Engineer: The binder covers a loop and neighboring helices on a Streptomyces peptidoglycan binding-like domain-containing protein.

The target sequence is MNMRRHLALASATAVLGGGLAIAPAASAGAVTAPADAPAKEYSCSKIWYSGTALTVRGHTGKRVIEVQCLLKLSQQTGKFWKNHGYKVDGIFGPNTERAVKYHQSKAHILVDGKVGKQTWKTLRTYKY

The starting minibinder, of 63 residues, is QKKLTPKEVAKIVNLSESEVKKLIKEWAKSVEGEDPVDVEKLLIAEQAILHFVQFLREKGIIQ

The two are predicted to dock like this:
């Protein structure tokens, strides 16, 4: 009985704390301590991928990390990336797709959100 | 694909050419996977300059 109701409140365990561990201080400590562990951001100081393989929504891994790094470091799209709070997480999600479309629009190429050879080339062009 | 010389890179990052040559060698050793650096000629592909600048920032060498 109580386990089932507490399981329904399991999502509330993250914040409330009031109904179980008597130590709200532990809740407060937990709130301050585990801020960033799983949402780590990959370093953009190294090159993760130098090829031109098609990279699209739903992909993960080194190619995606490289796309995200290039978008973050770009003189043209870097502010857009930062202002939207996007992260270099190696997951090509809706946010990465939106940033790719923004880049493609600014680069005056096909706006499809897909990183093919032309988009790789324009992402890698140093300021002109 | 454009290649940048240490002299050109030095202007971009506001360091001496001698320092840039050493840093290019150090960076080339730390890069995993594919690497658009010609270590013998100390040339950096233009596409790599942003990554190199970020490397310098993370090492505290520039801003």
């Amino acid at each position: 009985m109580n386990m089932r109701r507490h399981l329904a409140l399991a999502s509330a365990t993250a914040v409330l704390g009031g109904g179980l561990a008597i130590a709200p201080a532990a809740s407060a400590g937990a709130v301050t301590a585990p801020a960033d562990a799983p949402a780590k951001e990959y370093s953009c100081s190294k090159i993760w991928y130098s090829g031109t393989a098609l990279t699209v929504r739903g992909h993960t891994g080194k190619r995606v990390i490289e796309v995200q790094c290039l978008l973050k470091l770009s003189q043209q799209t870097g502010k857009f990336w930062k202002n939207h709070g996007y992260k270099v997480d190696g997951i090509f999600g809706p946010n990465t797709e939106r940033a790719v479309k923004y880049h493609q629009s600014k680069a005056h190429i096909l706006v499809d959100g897909k990183v093919g050879k032309q988009t790789w080339k324009t992402l890698r062009t140093y300021k002109y | 694909q454009k290649k940048l010389t240490p002299k050109e890179v030095a202007k971009i990052v506001n360091l001496s050419e001698s320092e840039v040559k050493k840093l290019i060698k150090e960076w080339a050793k730390s890069v995993e996977g594919e690497d658009p650096v010609d270590v013998e000629k100390l040339l950096i592909a233009e596409q790599a300059i942003l990554h190199f600048v970020q490397f310098l920032r993370e090492k505290g060498i520039i801003q």

How do they meet?

Analyst: All structures and binding outcomes here are computed, and none is measured. The binder's third helix sets H51 against target C44, K46, I47 and E66, and L50 and Q54 against target L73. Binder W27, E34 and E58 hydrogen-bond to the target loop spanning S43 to S50.

Engineer: What does E58S do in the third helix?

Analyst: It is predicted to diminish binding. The glutamate hydrogen-bonds to target S45, which serine may be too short to reach, though the mutant cannot be placed reliably. The start remains the working design.

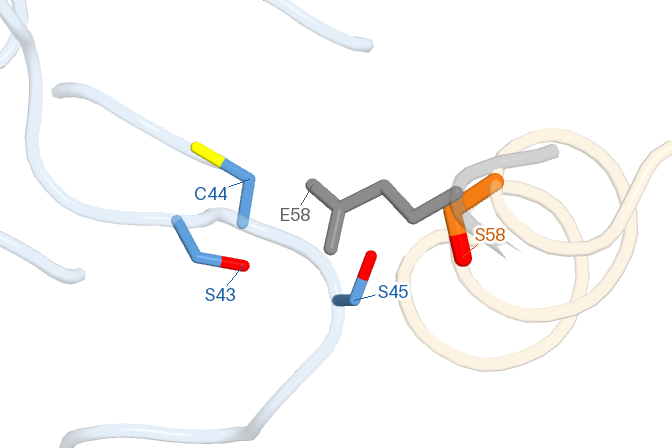
E58S near target S43, C44 and S45, with the old side chain gray, the new one orange and target residues blue. In every panel, a dashed line is a polar contact in that particular model; only those that persist from model to model count as bonds in the text.

Engineer: And E34D/A48K/H51T/F55M?

Analyst: The calculation strongly disfavors it. No dependable complex emerges. Threonine probably cannot reproduce H51's hydrogen bonds to target E66 and the backbone of C44 and K46, and lysine may crowd target I47, but the four mutations are not separated.

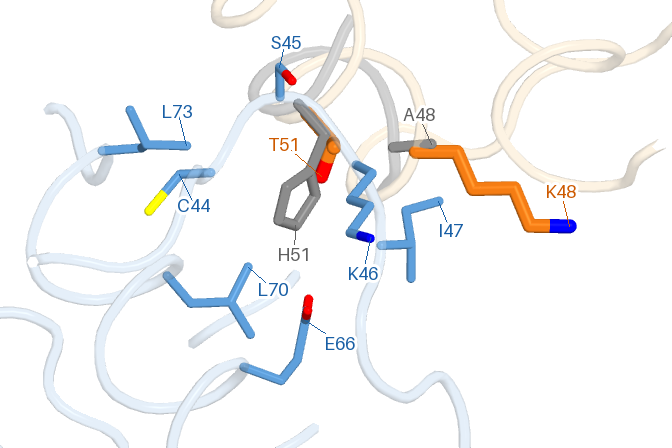
H51T and A48K overlaid on the working design's pose, near target C44, K46, I47 and E66.

Engineer: How about P36S/L50P, in the loop and third helix?

Analyst: This pair is predicted to boost binding and becomes the working design. Binder P50 keeps leucine's contact with target L73 and adds Y126. However, S36 only grazes target I47, where proline packed, and binder E34 loses its hydrogen bonds to target S50, so the contacts explain the gain poorly.

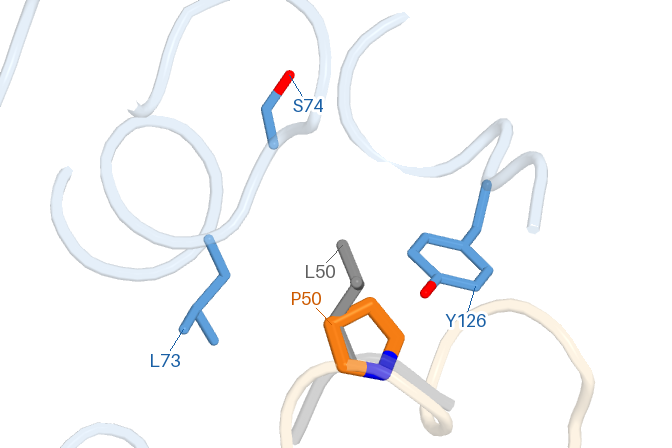
L50P beside target L73, S74 and Y126.

Engineer: What comes of I12W/E32I/A48M/P50Y?

Analyst: It is computed to be highly unfavorable. Isoleucine cannot keep binder E32's salt bridge to target K62, while the other mutations enlarge residues already resting on target Y128, I47, L73 and Y126. Lost charge and crowding are plausible causes, though the new arrangement is uncertain.

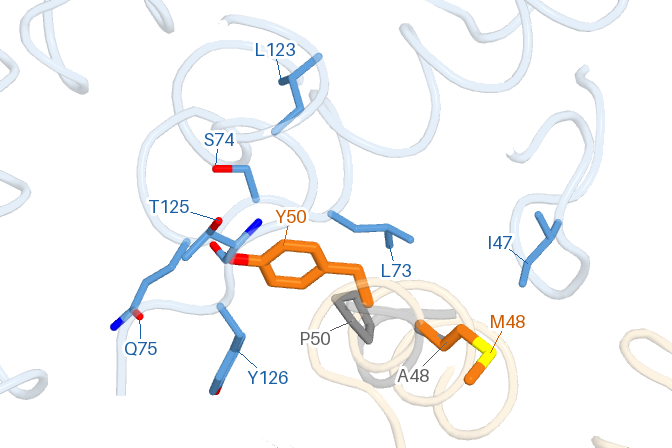
P50Y and A48M with target I47, L73 and Y126.

Engineer: And L4A/E58W?

Analyst: Predicted binding diminishes sharply, with no trustworthy placement. Binder loop residue L4 only brushes target Y128, so the likelier cause is a bulky ring replacing the glutamate that bonds to target S45.

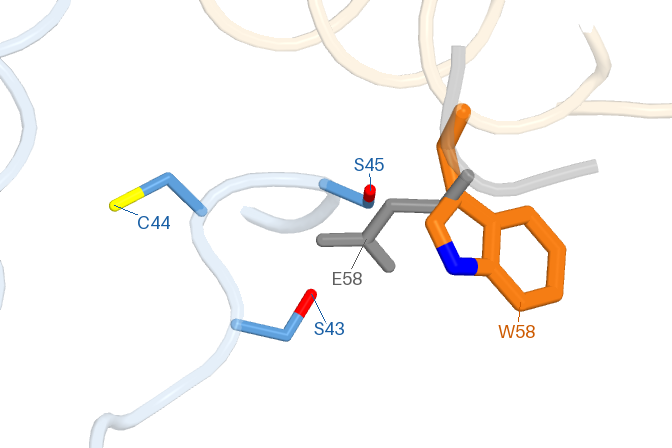
E58W beside target S43, C44 and S45.

Engineer: What about L4S/Q54R?

Analyst: This design is heavily disfavored by the calculation. Binder Q54 fits against target C44, S45 and L73, where a longer, positive arginine may be unwelcome. The mutant's geometry is unresolved, and L4S could contribute.

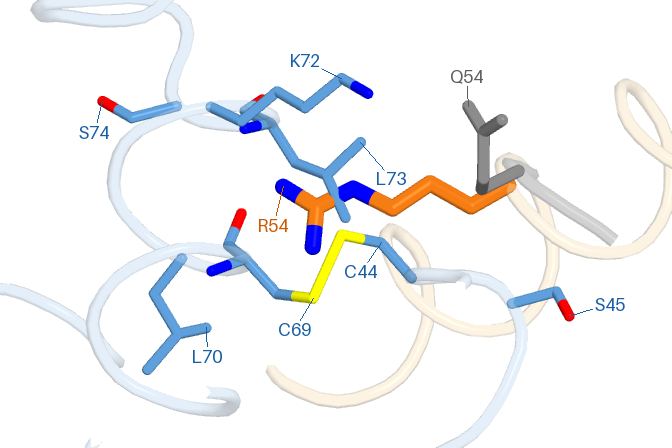
Q54R overlaid on the working design's pose, near target C44, S45, K72 and L73.

Engineer: And Q54L alone?

Analyst: It is computed to be very unfavorable, leaving no clear binding mode. Leucine is similar in size to glutamine, which suggests that the spot by target C44, S45 and L73 needs a polar tip.

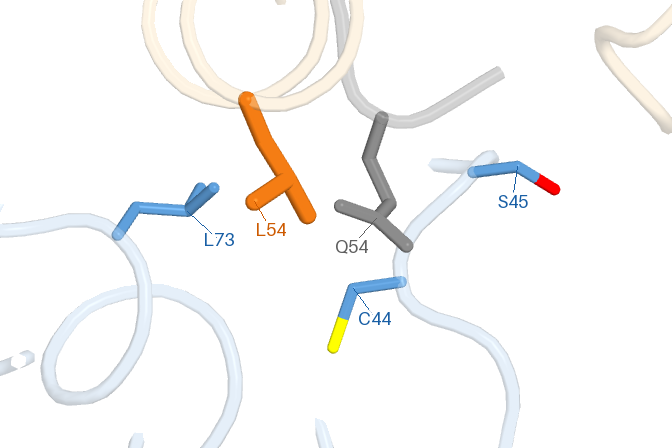
Q54L against target C44, S45 and L73.

Engineer: How does P50Y fare by itself?

Analyst: The calculation disfavors it. Tyrosine retains proline's contacts with target L73 and Y126 and adds S74, so lost contact is no explanation. A compact residue may simply seat the helix better.

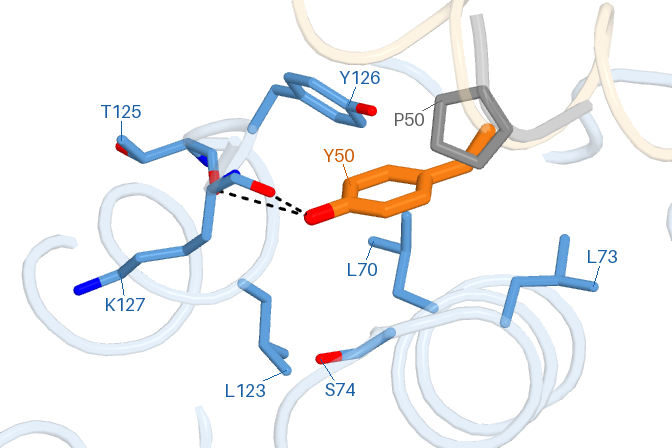
P50Y among target L73, S74 and Y126.

Engineer: What does Q54E do?

Analyst: It is predicted to boost binding and joins the working design. Glutamate has nearly glutamine's shape and touches the same target residues, C44, S45 and L73. Its negative charge may suit nearby target lysines such as K72, although no salt bridge appears.

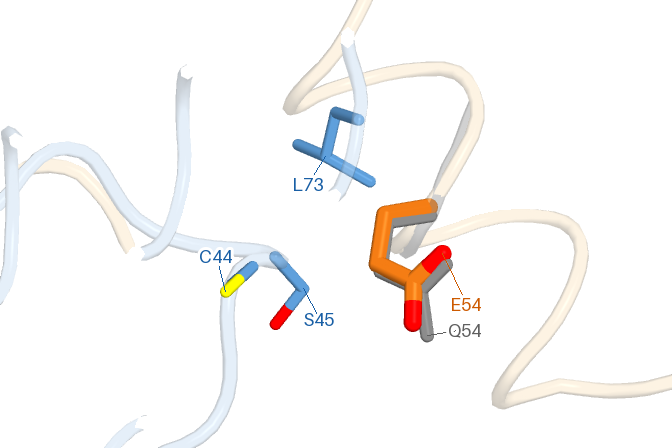
Q54E against target C44, S45 and L73.

Engineer: And V31G/E46S/P50H/F55Y?

Analyst: Together they are strongly disfavored by the calculation. Binder position 31 loses its packing against target K46, and position 46 leaves target Y128. H50 and Y55 keep their predecessors' contacts, and binder I12 gains target Y126. The lost packing may matter, but no single mutation can be blamed.

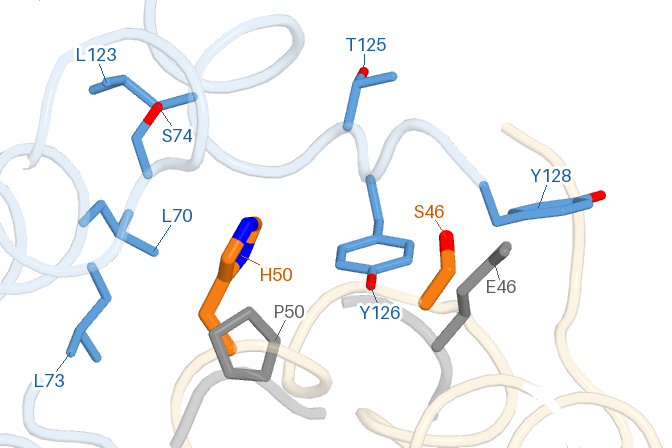
P50H and E46S near target L73, Y126 and Y128.

Engineer: What about I12M/Q47R/F55W/E58K?

Analyst: The set is predicted to diminish binding greatly, and its placement is unreliable. Binder Q47 lies against target R124, where another arginine could be repelled. E58K also removes the carboxylate that accepts hydrogen bonds from target S43 and S45.

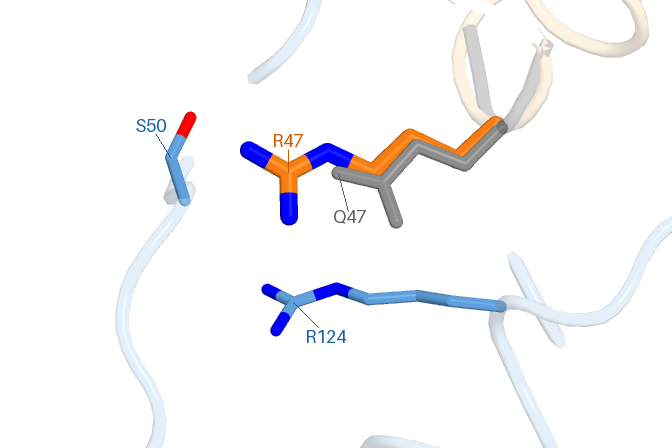
Q47R overlaid on the working design's pose, with target S50 and R124.

Engineer: And W27F, in the second helix?

Analyst: That is computed to be unfavorable. Tryptophan hydrogen-bonds to the target S45 backbone and rests on I47, whereas phenylalanine only skims both. Its smaller ring and lack of an NH donor probably account for this.

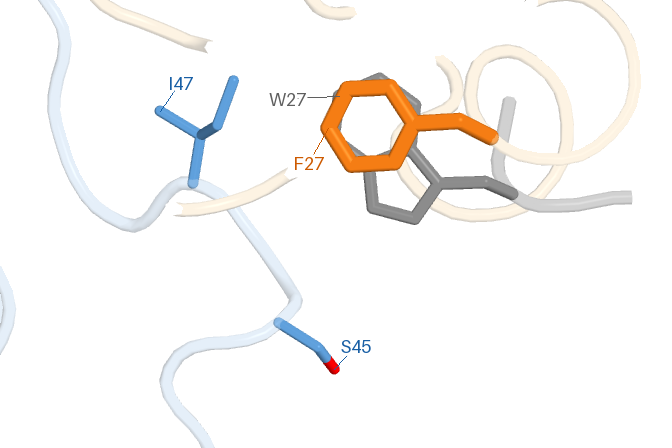
W27F beside target S45 and I47.

Engineer: How does K3F/G33P/E34D/E46G fare?

Analyst: It is favored by the calculation, and all four mutations carry forward. In the binder loop, D34 hydrogen-bonds to target S50, which E34 was scarcely reaching. Positions 3 and 33 make no lasting contact before or after, and G46 gives up target Y128. The new bond or a stiffer loop may help, but neither is isolated.

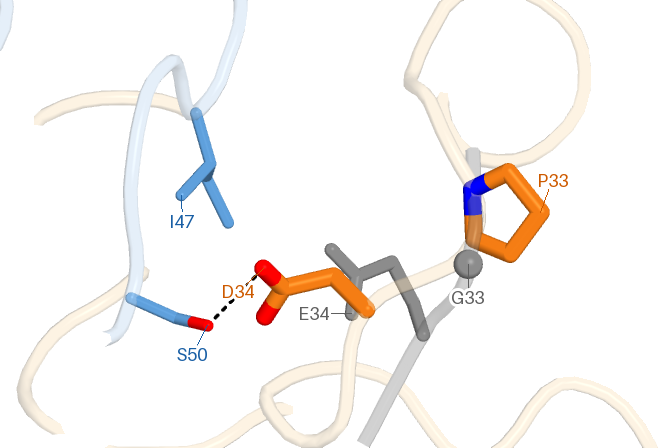
E34D and G33P near target I47 and S50.

Engineer: What about E32D/S36A in that loop?

Analyst: The pair is computed to be favorable and enters the working design. The binder shifts: D32 keeps the salt bridge to target K62 and pairs its backbone with those of target K46 and W48. Position 36 trades a faint contact with target I47 for packing against W48, joined there by binder P33 and A45. These gains seem to outweigh binder P50 leaving target L73 and binder H51 leaving target K46.

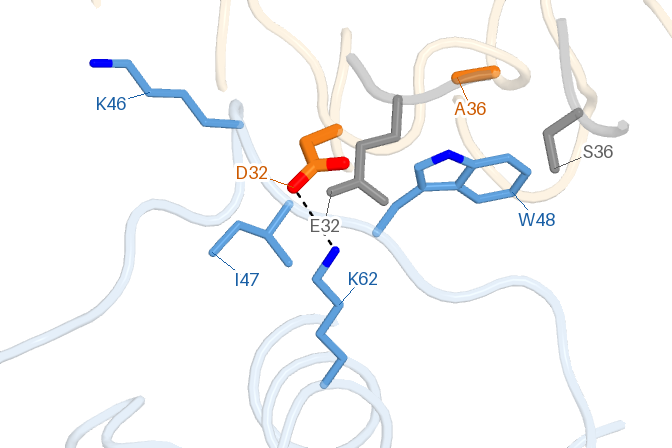
E32D and S36A with target K46, I47, W48 and K62.

Engineer: And P33A/P50Q?

Analyst: Binding is predicted to diminish steeply. Alanine loses P33's packing and backbone hydrogen bond with target W48, and binder position 50 moves from target L70 and Y128 to L73 and Y126. Binder V31 and H51 regain target K46, but D32 loses its backbone pairing and salt bridge. One or both prolines may hold the preferred orientation.

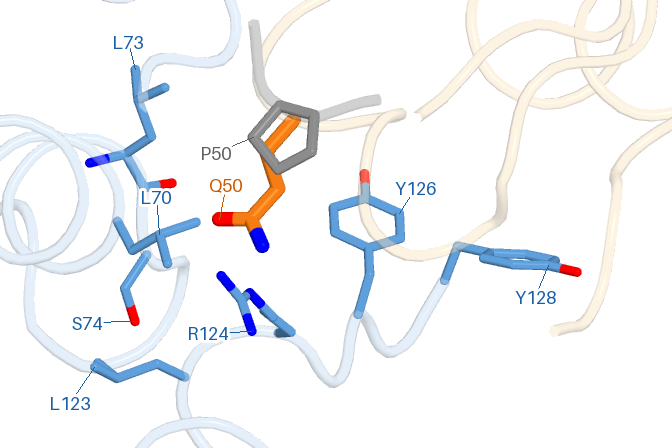
P50Q among target L70, L73, Y126 and Y128.

Engineer: What does D32I/E54Y do?

Analyst: The calculation disfavors it by a wide margin. Binder I32 loses the salt bridge to target K62 and the backbone pairing, and P33 and A36 slip off target W48. Y54 keeps glutamate's contacts but lacks its charge, so either mutation could be responsible.

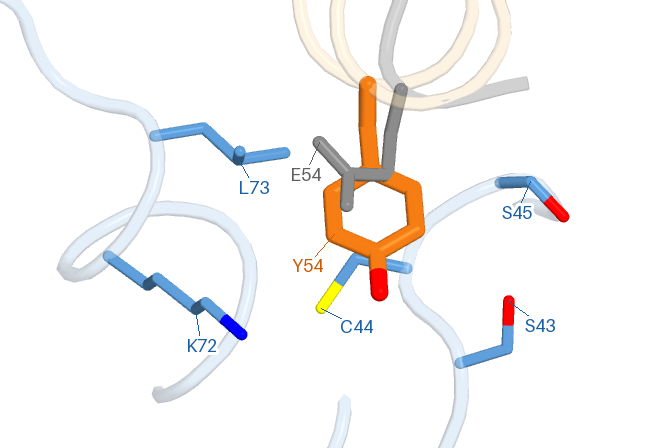
E54Y near target C44, S45, K72 and L73.

Engineer: Which design is best overall?

Analyst: The one carrying K3F/E32D/G33P/E34D/P36A/E46G/L50P/Q54E, which is predicted to bind far better than the start.

Its sequence is QKFLTPKEVAKIVNLSESEVKKLIKEWAKSVDPDDAVDVEKLLIAGQAIPHFVEFLREKGIIQ

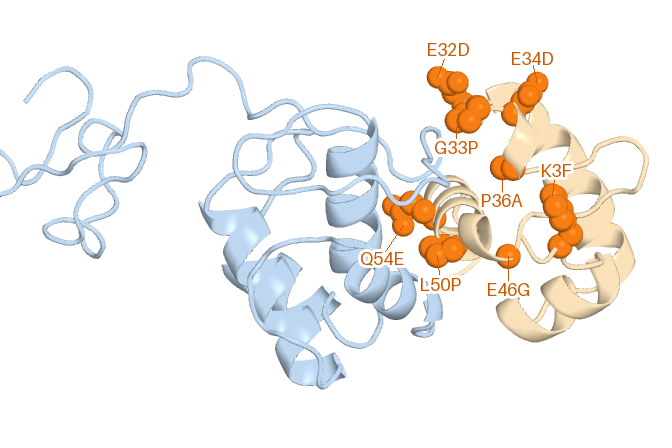
The final complex, with the target pale blue, the binder pale orange and side chains that differ from the start as orange spheres.

Engineer: So what does this target want from a binder?

Analyst: The predictions favor hydrogen bonds along the target loop. Single mutations give the clearest evidence: tryptophan at binder position 27 for the target S45 backbone, glutamate at 58 for S45, glutamate at 54 against C44, S45 and L73, and proline over tyrosine at binder position 50.

Combined mutations suggest keeping binder H51 bonded to target E66 and the loop backbone, an acid at 32 facing target K62, and compact P33 and A36 around target W48. The predictions argue against leucine at 54 and, less certainly, against positive charges at binder positions 47, 48, 54 and 58, isoleucine at 32, and bulky rings at 54 or 58.